Side-chain substitutions in a minibinder against orotate phosphoribosyltransferase

The target is a bacterial orotate phosphoribosyltransferase: MQNPSRRSPTRVQSAGRALLHALYPPQCVTCDAFVADDGALCATCWREMPFIDGLCCDACGLPLPGADPGTPVHCDECLTLARPWAQGRAALLYGDKARKLLLGLKYYDRLDHVPAAARWMSRAAVPILQPDMLVAPIPLHWTRFLKRRYNQAAELSRALAKLHGLEHCPDLLRRTRATGTQDGRGRLGRFTNMQDAFSAHDKRAPLIGGRDILLVDDVMTAGATFAAAAECCLANGAASVRVVALARVARAL

The starting design is a minibinder of 90 residues: MEDVTVTMDREDLEDLVEYLKENNKEFYKKVEEVLKEVGEENWDDLKVEPKTEGGDLYLSMKYKGEVYLFEVITDGLLKEYLMLFIIYNQ

Predicted starting complex, target first:
Amino acid sequence: MQNPSRRSPTRVQSAGRALLHALYPPQCVTCDAFVADDGALCATCWREMPFIDGLCCDACGLPLPGADPGTPVHCDECLTLARPWAQGRAALLYGDKARKLLLGLKYYDRLDHVPAAARWMSRAAVPILQPDMLVAPIPLHWTRFLKRRYNQAAELSRALAKLHGLEHCPDLLRRTRATGTQDGRGRLGRFTNMQDAFSAHDKRAPLIGGRDILLVDDVMTAGATFAAAAECCLANGAASVRVVALARVARAL
Amino acid sequence: MEDVTVTMDREDLEDLVEYLKENNKEFYKKVEEVLKEVGEENWDDLKVEPKTEGGDLYLSMKYKGEVYLFEVITDGLLKEYLMLFIIYNQ
């Protein structure tokens, strides 16, 4: 099994690149060990990284036991809870190693990790990609601890779209914030409806009609955020919605 | 997912209260009852902890030996808000 950190010279390495690597040697994205290529993992971290690369739920990407039956399968959660999106994938199963990567992206300005993370997401997403998809991130939340120094979902979605030559719209959706006076059960009930959590950007909404949409976020937990965003896209006329996350959180047993 | 407990500081609690007021009035009323019983001047002594246990998500509030435990079942957006808090603050 090939270690991703092993160098593959599909292109002639330039003198400029060689000089840059001599001054700033490439490091493993999770542990800082020196590696052959930018964005690679060392052998130890590669072995420990919880990639989702076997049988998985077709809706949410959760890894599943057993042999691939050749037809779509779903986890128990997605069989119980109808998802508004068509298919979903994730690159990593959430755990200690994935959490370290997520924290680096969110809090420590490790933008040099975005290309590697996008390649891992790309590998997971290949089975669900459609020609001519519109790629868009889940927009930032407004609370202080969820407000990131930068929007890593947007950086991941941009990189993923670039890898596949797809159109990217970073401001397709925006989060709504309830600012009106309480007017009884109707307003509260409407806000807790997933359709009210997001709206399409006024100038971008025409891009949604008839399109296959790929929504991108860094973490999928229960999937409610993707569901609300997917419902928004569908209400604006999307032909279909698919989702991809960097990490998928499994329920504890 | 492991059983994890994370403590909210005062600013985290204030953000949660604002979120609940705007987005989940039913859950807010449950939390509000505890907050009113404790009194705002004593919120620094109130321990507010989102936690996962046995695959379920709870909000634990502790004050002077009393424990109020609220299971987060029905609102997927609140569930994700608290799960993200746990992920990024443990």

All structures, and the effects of every substitution, are computed predictions rather than measurements.

The first mutant carries T7E, in a loop of the binder. For binding to the target, T7E is predicted to be neutral. Neither threonine nor glutamate makes a lasting contact here, which probably explains why the added charge matters so little. Elsewhere, binder E22 gains packing against target A178 and T179, while binder D15 loses a hydrogen bond to the backbone of target R144. The starting design remains the template, meaning the best design so far, on which each new mutant is built.

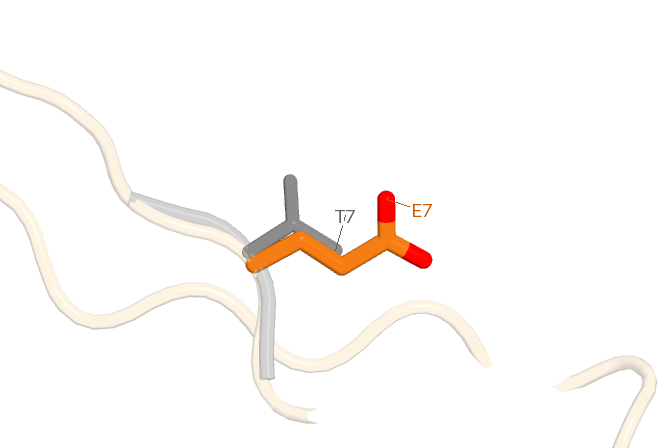
T7E, with no target residue near enough to draw; close-ups show the old side chain in gray, the new one in orange and any target residues in blue. Only one of the repeated predictions is pictured each time, with dashes for its possible hydrogen bonds; the text follows the consensus of the predictions, so the two can differ.

Adding N23K to helix 1 of the binder should make binding tighter. The asparagine only grazes target W142, whereas the lysine forms hydrogen bonds to target T176 and to the backbone of M194 and D196. Lysine carries its hydrogen bond donor at the end of a long, flexible chain, so it plausibly reaches acceptors that asparagine cannot in this pose. N23K becomes part of the template.

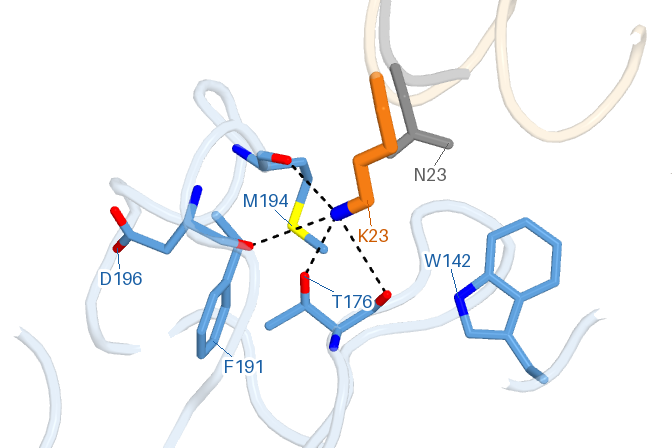
N23K, with target W142, T176, F191, M194 and D196.

Following Y88V, in helix 3 of the binder, predicted binding is greatly reduced. The tyrosine lies against target L102, K106 and Y107, hydrogen bonds to target D218, and uses its own backbone to bond to Y107. With valine, the binder cannot be placed on the target with confidence. A short, branched side chain has neither the ring's surface nor the hydroxyl, and their loss probably removes an anchor. The template keeps Y88.

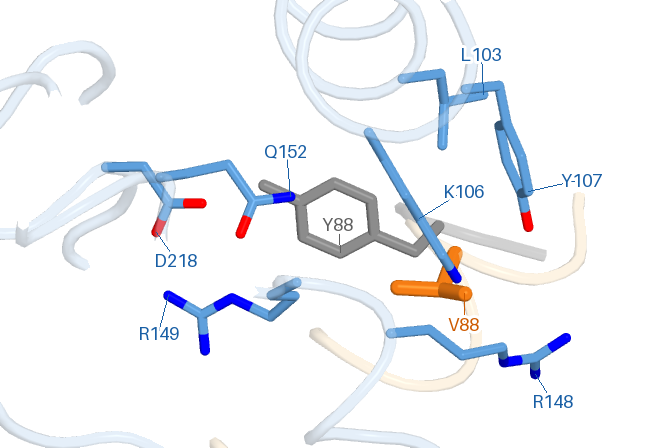
Y88V, with target residues including L103, K106, Y107 and D218.

The next substitution is Y19F, in helix 1. For binding to the target, it is predicted to be strongly detrimental. Binder Y19 rests against target H141 and W142, but the phenylalanine holds no stable contact and the binder shifts position. Binder E11 and E14 also lose interactions with target R144, although binder Y88 picks up target L146. Only a hydroxyl has been removed, and the contacts do not show why that should disturb so much. This mutant is set aside.

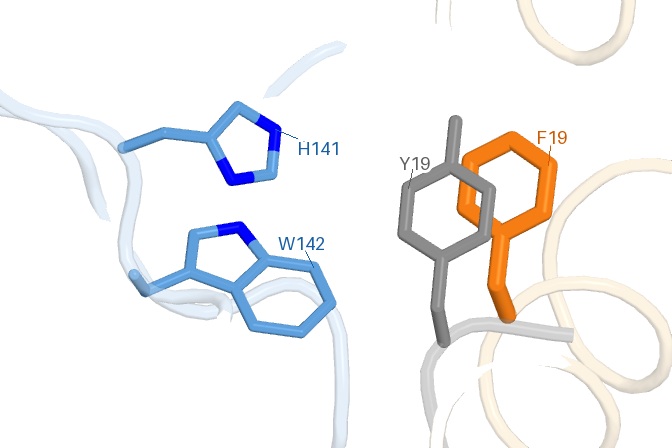
Y19F, with target H141 and W142.

Adding K79I to helix 3 should make binding much weaker. The lysine has no consistent partner on the target, and the isoleucine merely brushes target A222. The losses appear on helix 1, where binder E14 gives up its salt bridge to target R144, and binder D15 loses its packing against target T143 and its hydrogen bond to the R144 backbone. Local contacts do not explain this, though a beta-branched, hydrophobic residue might alter how the helices sit together. K79 stays.

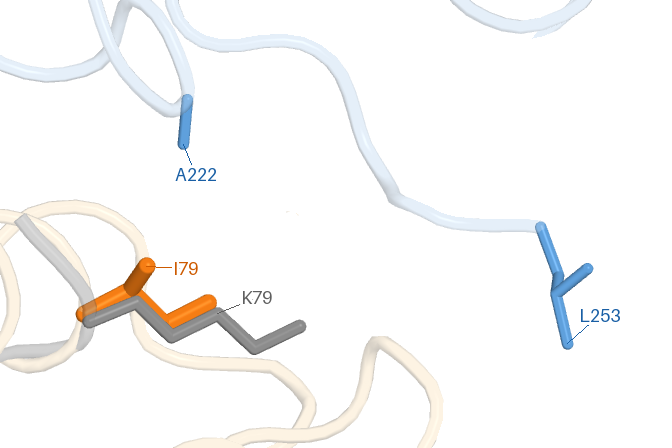
K79I, with target A222 and L253.

Following E14W, in helix 1, modelled binding falls sharply. The glutamate forms a salt bridge with target R144, and the tryptophan mutant yields no reliable bound arrangement. The likely cause is the lost charge pairing, perhaps made worse by a bulky ring in a polar patch. The template retains E14.

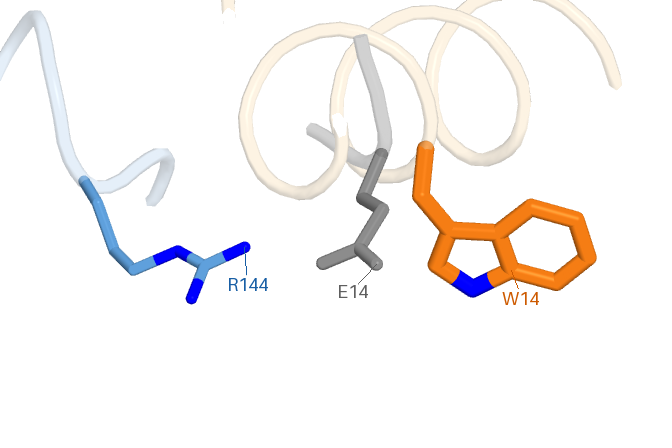
E14W laid onto the template's pose, with target R144.

The next mutant combines Y19F in helix 1 with E80D in helix 3. For binding to the target, the pair is predicted to be beneficial. At binder position 19, packing against target H141 and W142 fades to a light touch. At position 80, glutamate already hydrogen bonds to target T221 and T225 and to the backbone of A224 and T225. Aspartate keeps these bonds and adds the backbone of A222 and G223. Nearby, binder K79 settles against target A222, while binder K23 loses its bond to target M194.

A run of backbone amides flanked by threonine hydroxyls is a natural site for a carboxylate, and the shorter side chain may let helix 3 sit more snugly beside it. Since Y19F alone does badly on the same template, the gain points to E80D, at least in the presence of F19. Both substitutions enter the template.

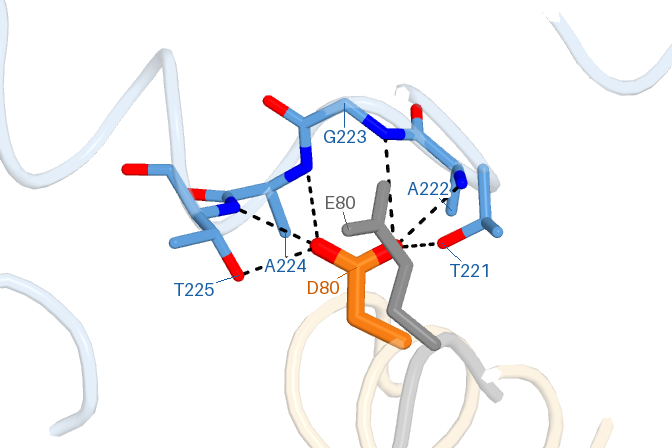
E80D, with target T221, A222, G223, A224 and T225.

Adding Y88F to helix 3 should make binding weaker. In this template the tyrosine packs against target L102, L103 and K106. Phenylalanine preserves that packing and the backbone hydrogen bond to target Y107, and it also leans on Y107, but it cannot bond to target D218. The hydroxyl therefore appears to contribute in its own right, while the milder penalty than with valine suggests that the ring does too. Y88 is retained.

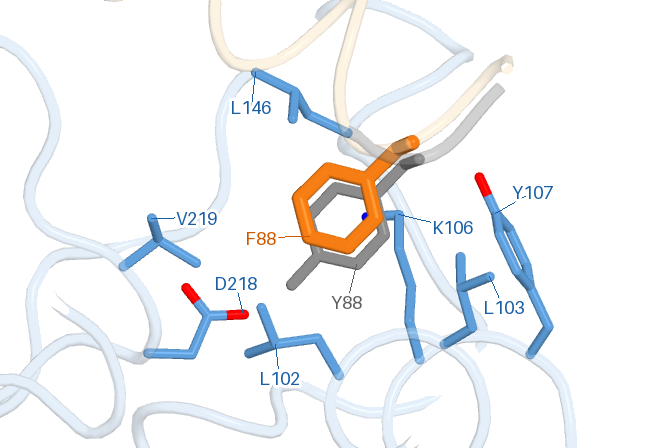
Y88F, with target residues including L102, L103, K106, Y107 and D218.

Following E14K in helix 1 together with Y81R in helix 3, predicted binding is greatly reduced. Binder position 14 loses its salt bridge to target R144. Binder Y81 covers target H141, T143 and F145, whereas arginine keeps only T143. The binder moves, and its E11 loses a backbone hydrogen bond to target R144 as its E18 comes away from target W142. Extra positive charge near R144 and lost aromatic packing are both reasonable explanations, but this mutant cannot separate them. Neither substitution is kept.

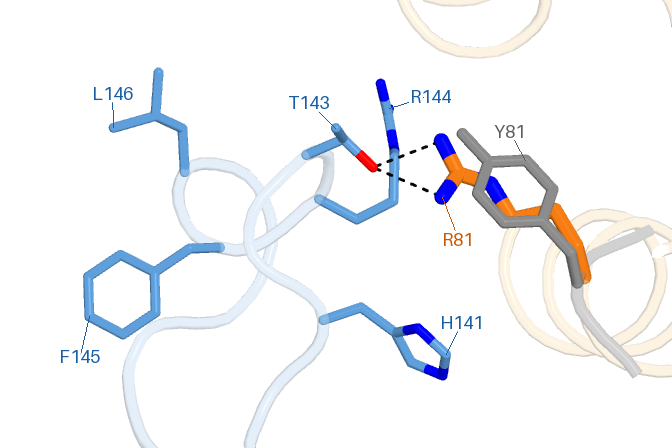
Y81R, with target H141, T143, R144, F145 and L146.

For binding to the target, D12W in helix 1 is predicted to be strongly detrimental. The aspartate makes only glancing contact with target F145, yet with tryptophan no dependable bound pose emerges. So slight a contact does not account for the result. There may be too little room for the large ring, or the aspartate may support the binder's own structure. D12 stays.

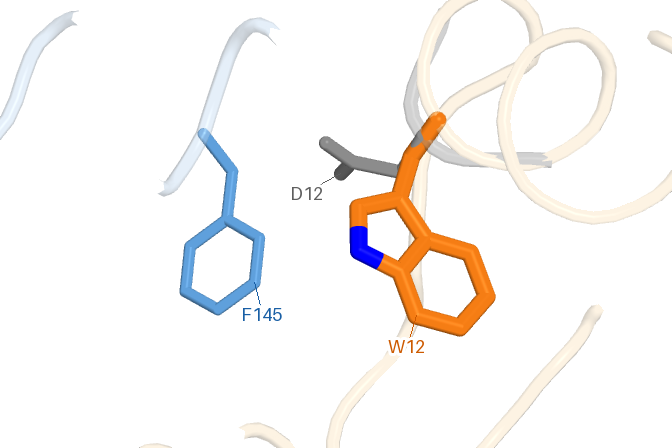
D12W laid onto the template's pose, with target F145.

Adding K23N, which restores the original residue in helix 1, should make binding tighter. In the current template the lysine no longer holds its earlier hydrogen bonds and only skims target T176, M194, D196 and A197. Asparagine makes no persistent contact, but binder F19 now packs against target H141. One reading is that lysine helps only while its hydrogen bonds form, and that after Y19F and E80D it becomes a burden. The value of a substitution can thus depend on the rest of the sequence. The template returns to N23.

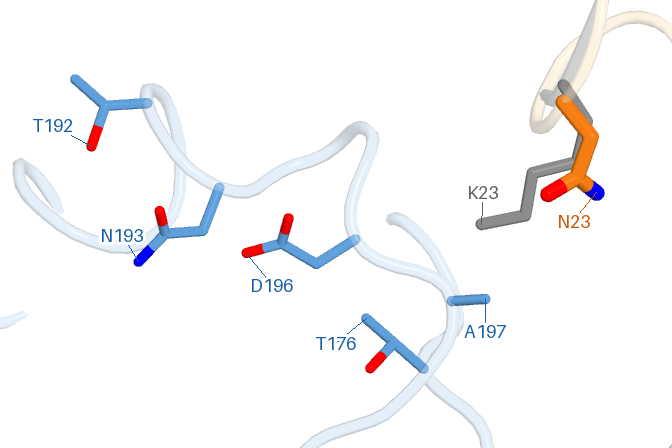
K23N, with target T176, T192, N193, D196 and A197.

Following G54R, in a binder loop, predicted binding is essentially unaltered. The glycine is in marginal contact with target L253, and the arginine finds no regular partner. Binder F19 loses its packing against target W142, with little apparent net cost. Position 54 seems peripheral to the interface, and the template keeps glycine.

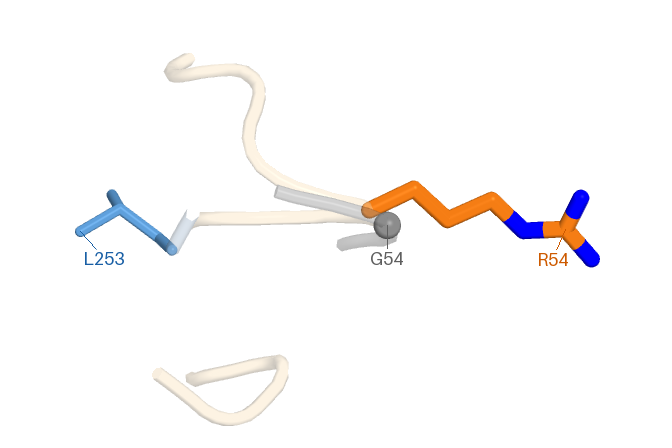
G54R, with target L253.

For binding to the target, Y88G in helix 3 is predicted to be strongly detrimental. Glycine removes the side chain that packs against target L102, L103, K106 and Y107 and bonds to D218, and the binder's placement becomes uncertain. Glycine also tends to destabilize helices, but the similar result with valine suggests that losing the tyrosine is explanation enough. The template is unchanged.

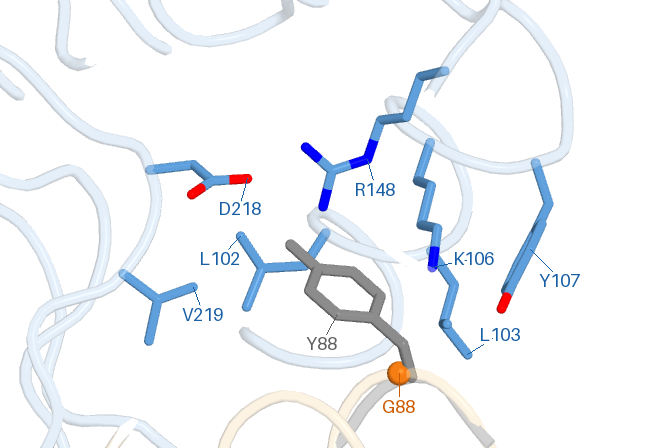
Y88G laid onto the template's pose, with target residues including L102, L103, K106, Y107 and D218.

Adding D80E and F85Q together to helix 3 should make binding much weaker. Glutamate here keeps all of the aspartate's hydrogen bond partners across target T221 to T225, so those bonds are not unique to the shorter residue. Glutamine, like phenylalanine, lies against target F145. The surroundings do change: binder Y81 loses target F145 while binder Y88 and N89 gain it, binder L84 leaves target V219, and binder Q90 loses its hydrogen bond to target Y94. Helix 3 may be seated less well, through either substitution or both. Neither is carried forward.

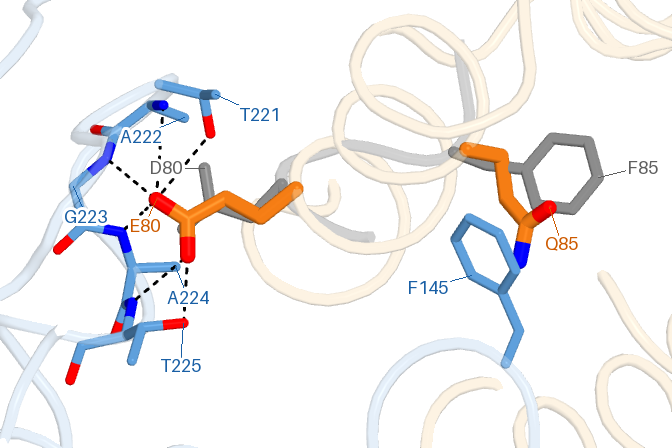
D80E and F85Q, with target F145 and T221 to T225.

The best design overall is the template obtained after K23N. It differs from the start only by Y19F and E80D, and its predicted binding is far better.

Its sequence is: MEDVTVTMDREDLEDLVEFLKENNKEFYKKVEEVLKEVGEENWDDLKVEPKTEGGDLYLSMKYKGEVYLFEVITDGLLKDYLMLFIIYNQ

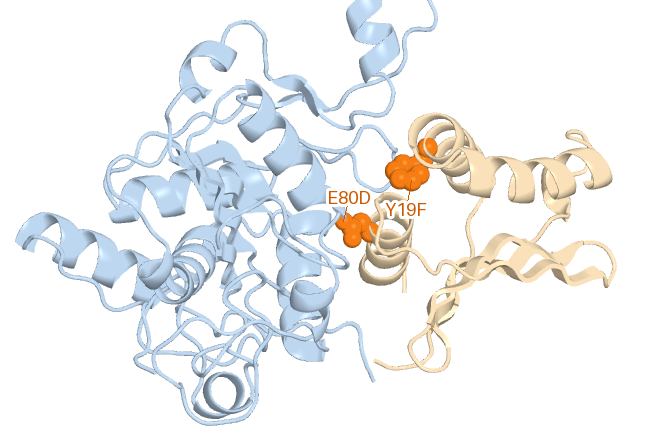
The whole final complex, with the target in pale blue, the binder in pale orange and the side chains changed by Y19F and E80D as orange spheres.

For this target, the predictions favor an interface carried by binder helices 3 and 1. On helix 3, they favor a carboxylate at position 80 facing target T221 to T225, preferably aspartate when F19 is present. Position 88 does best with tyrosine, whose ring meets target L102, L103, K106 and Y107 and whose hydroxyl can bond to D218. Between these positions, the aromatic and hydrophobic binder residues Y81, L84 and F85 cover the patch around target F145, although none is tested alone. On helix 1, the favored design places acidic E11, E14 and D15 around target R144, E22 against target R177, and an aromatic ring at position 19 against target H141 and W142.

The predictions argue against trimming binder Y88, placing tryptophan at 12 or 14, placing isoleucine at 79, and making Y19F without E80D. They also disfavor E14K paired with Y81R, and D80E paired with F85Q. The charges tried at loop positions 7 and 54 offer no expected gain, and lysine at 23 appears worthwhile only when the pose lets it form hydrogen bonds to the target.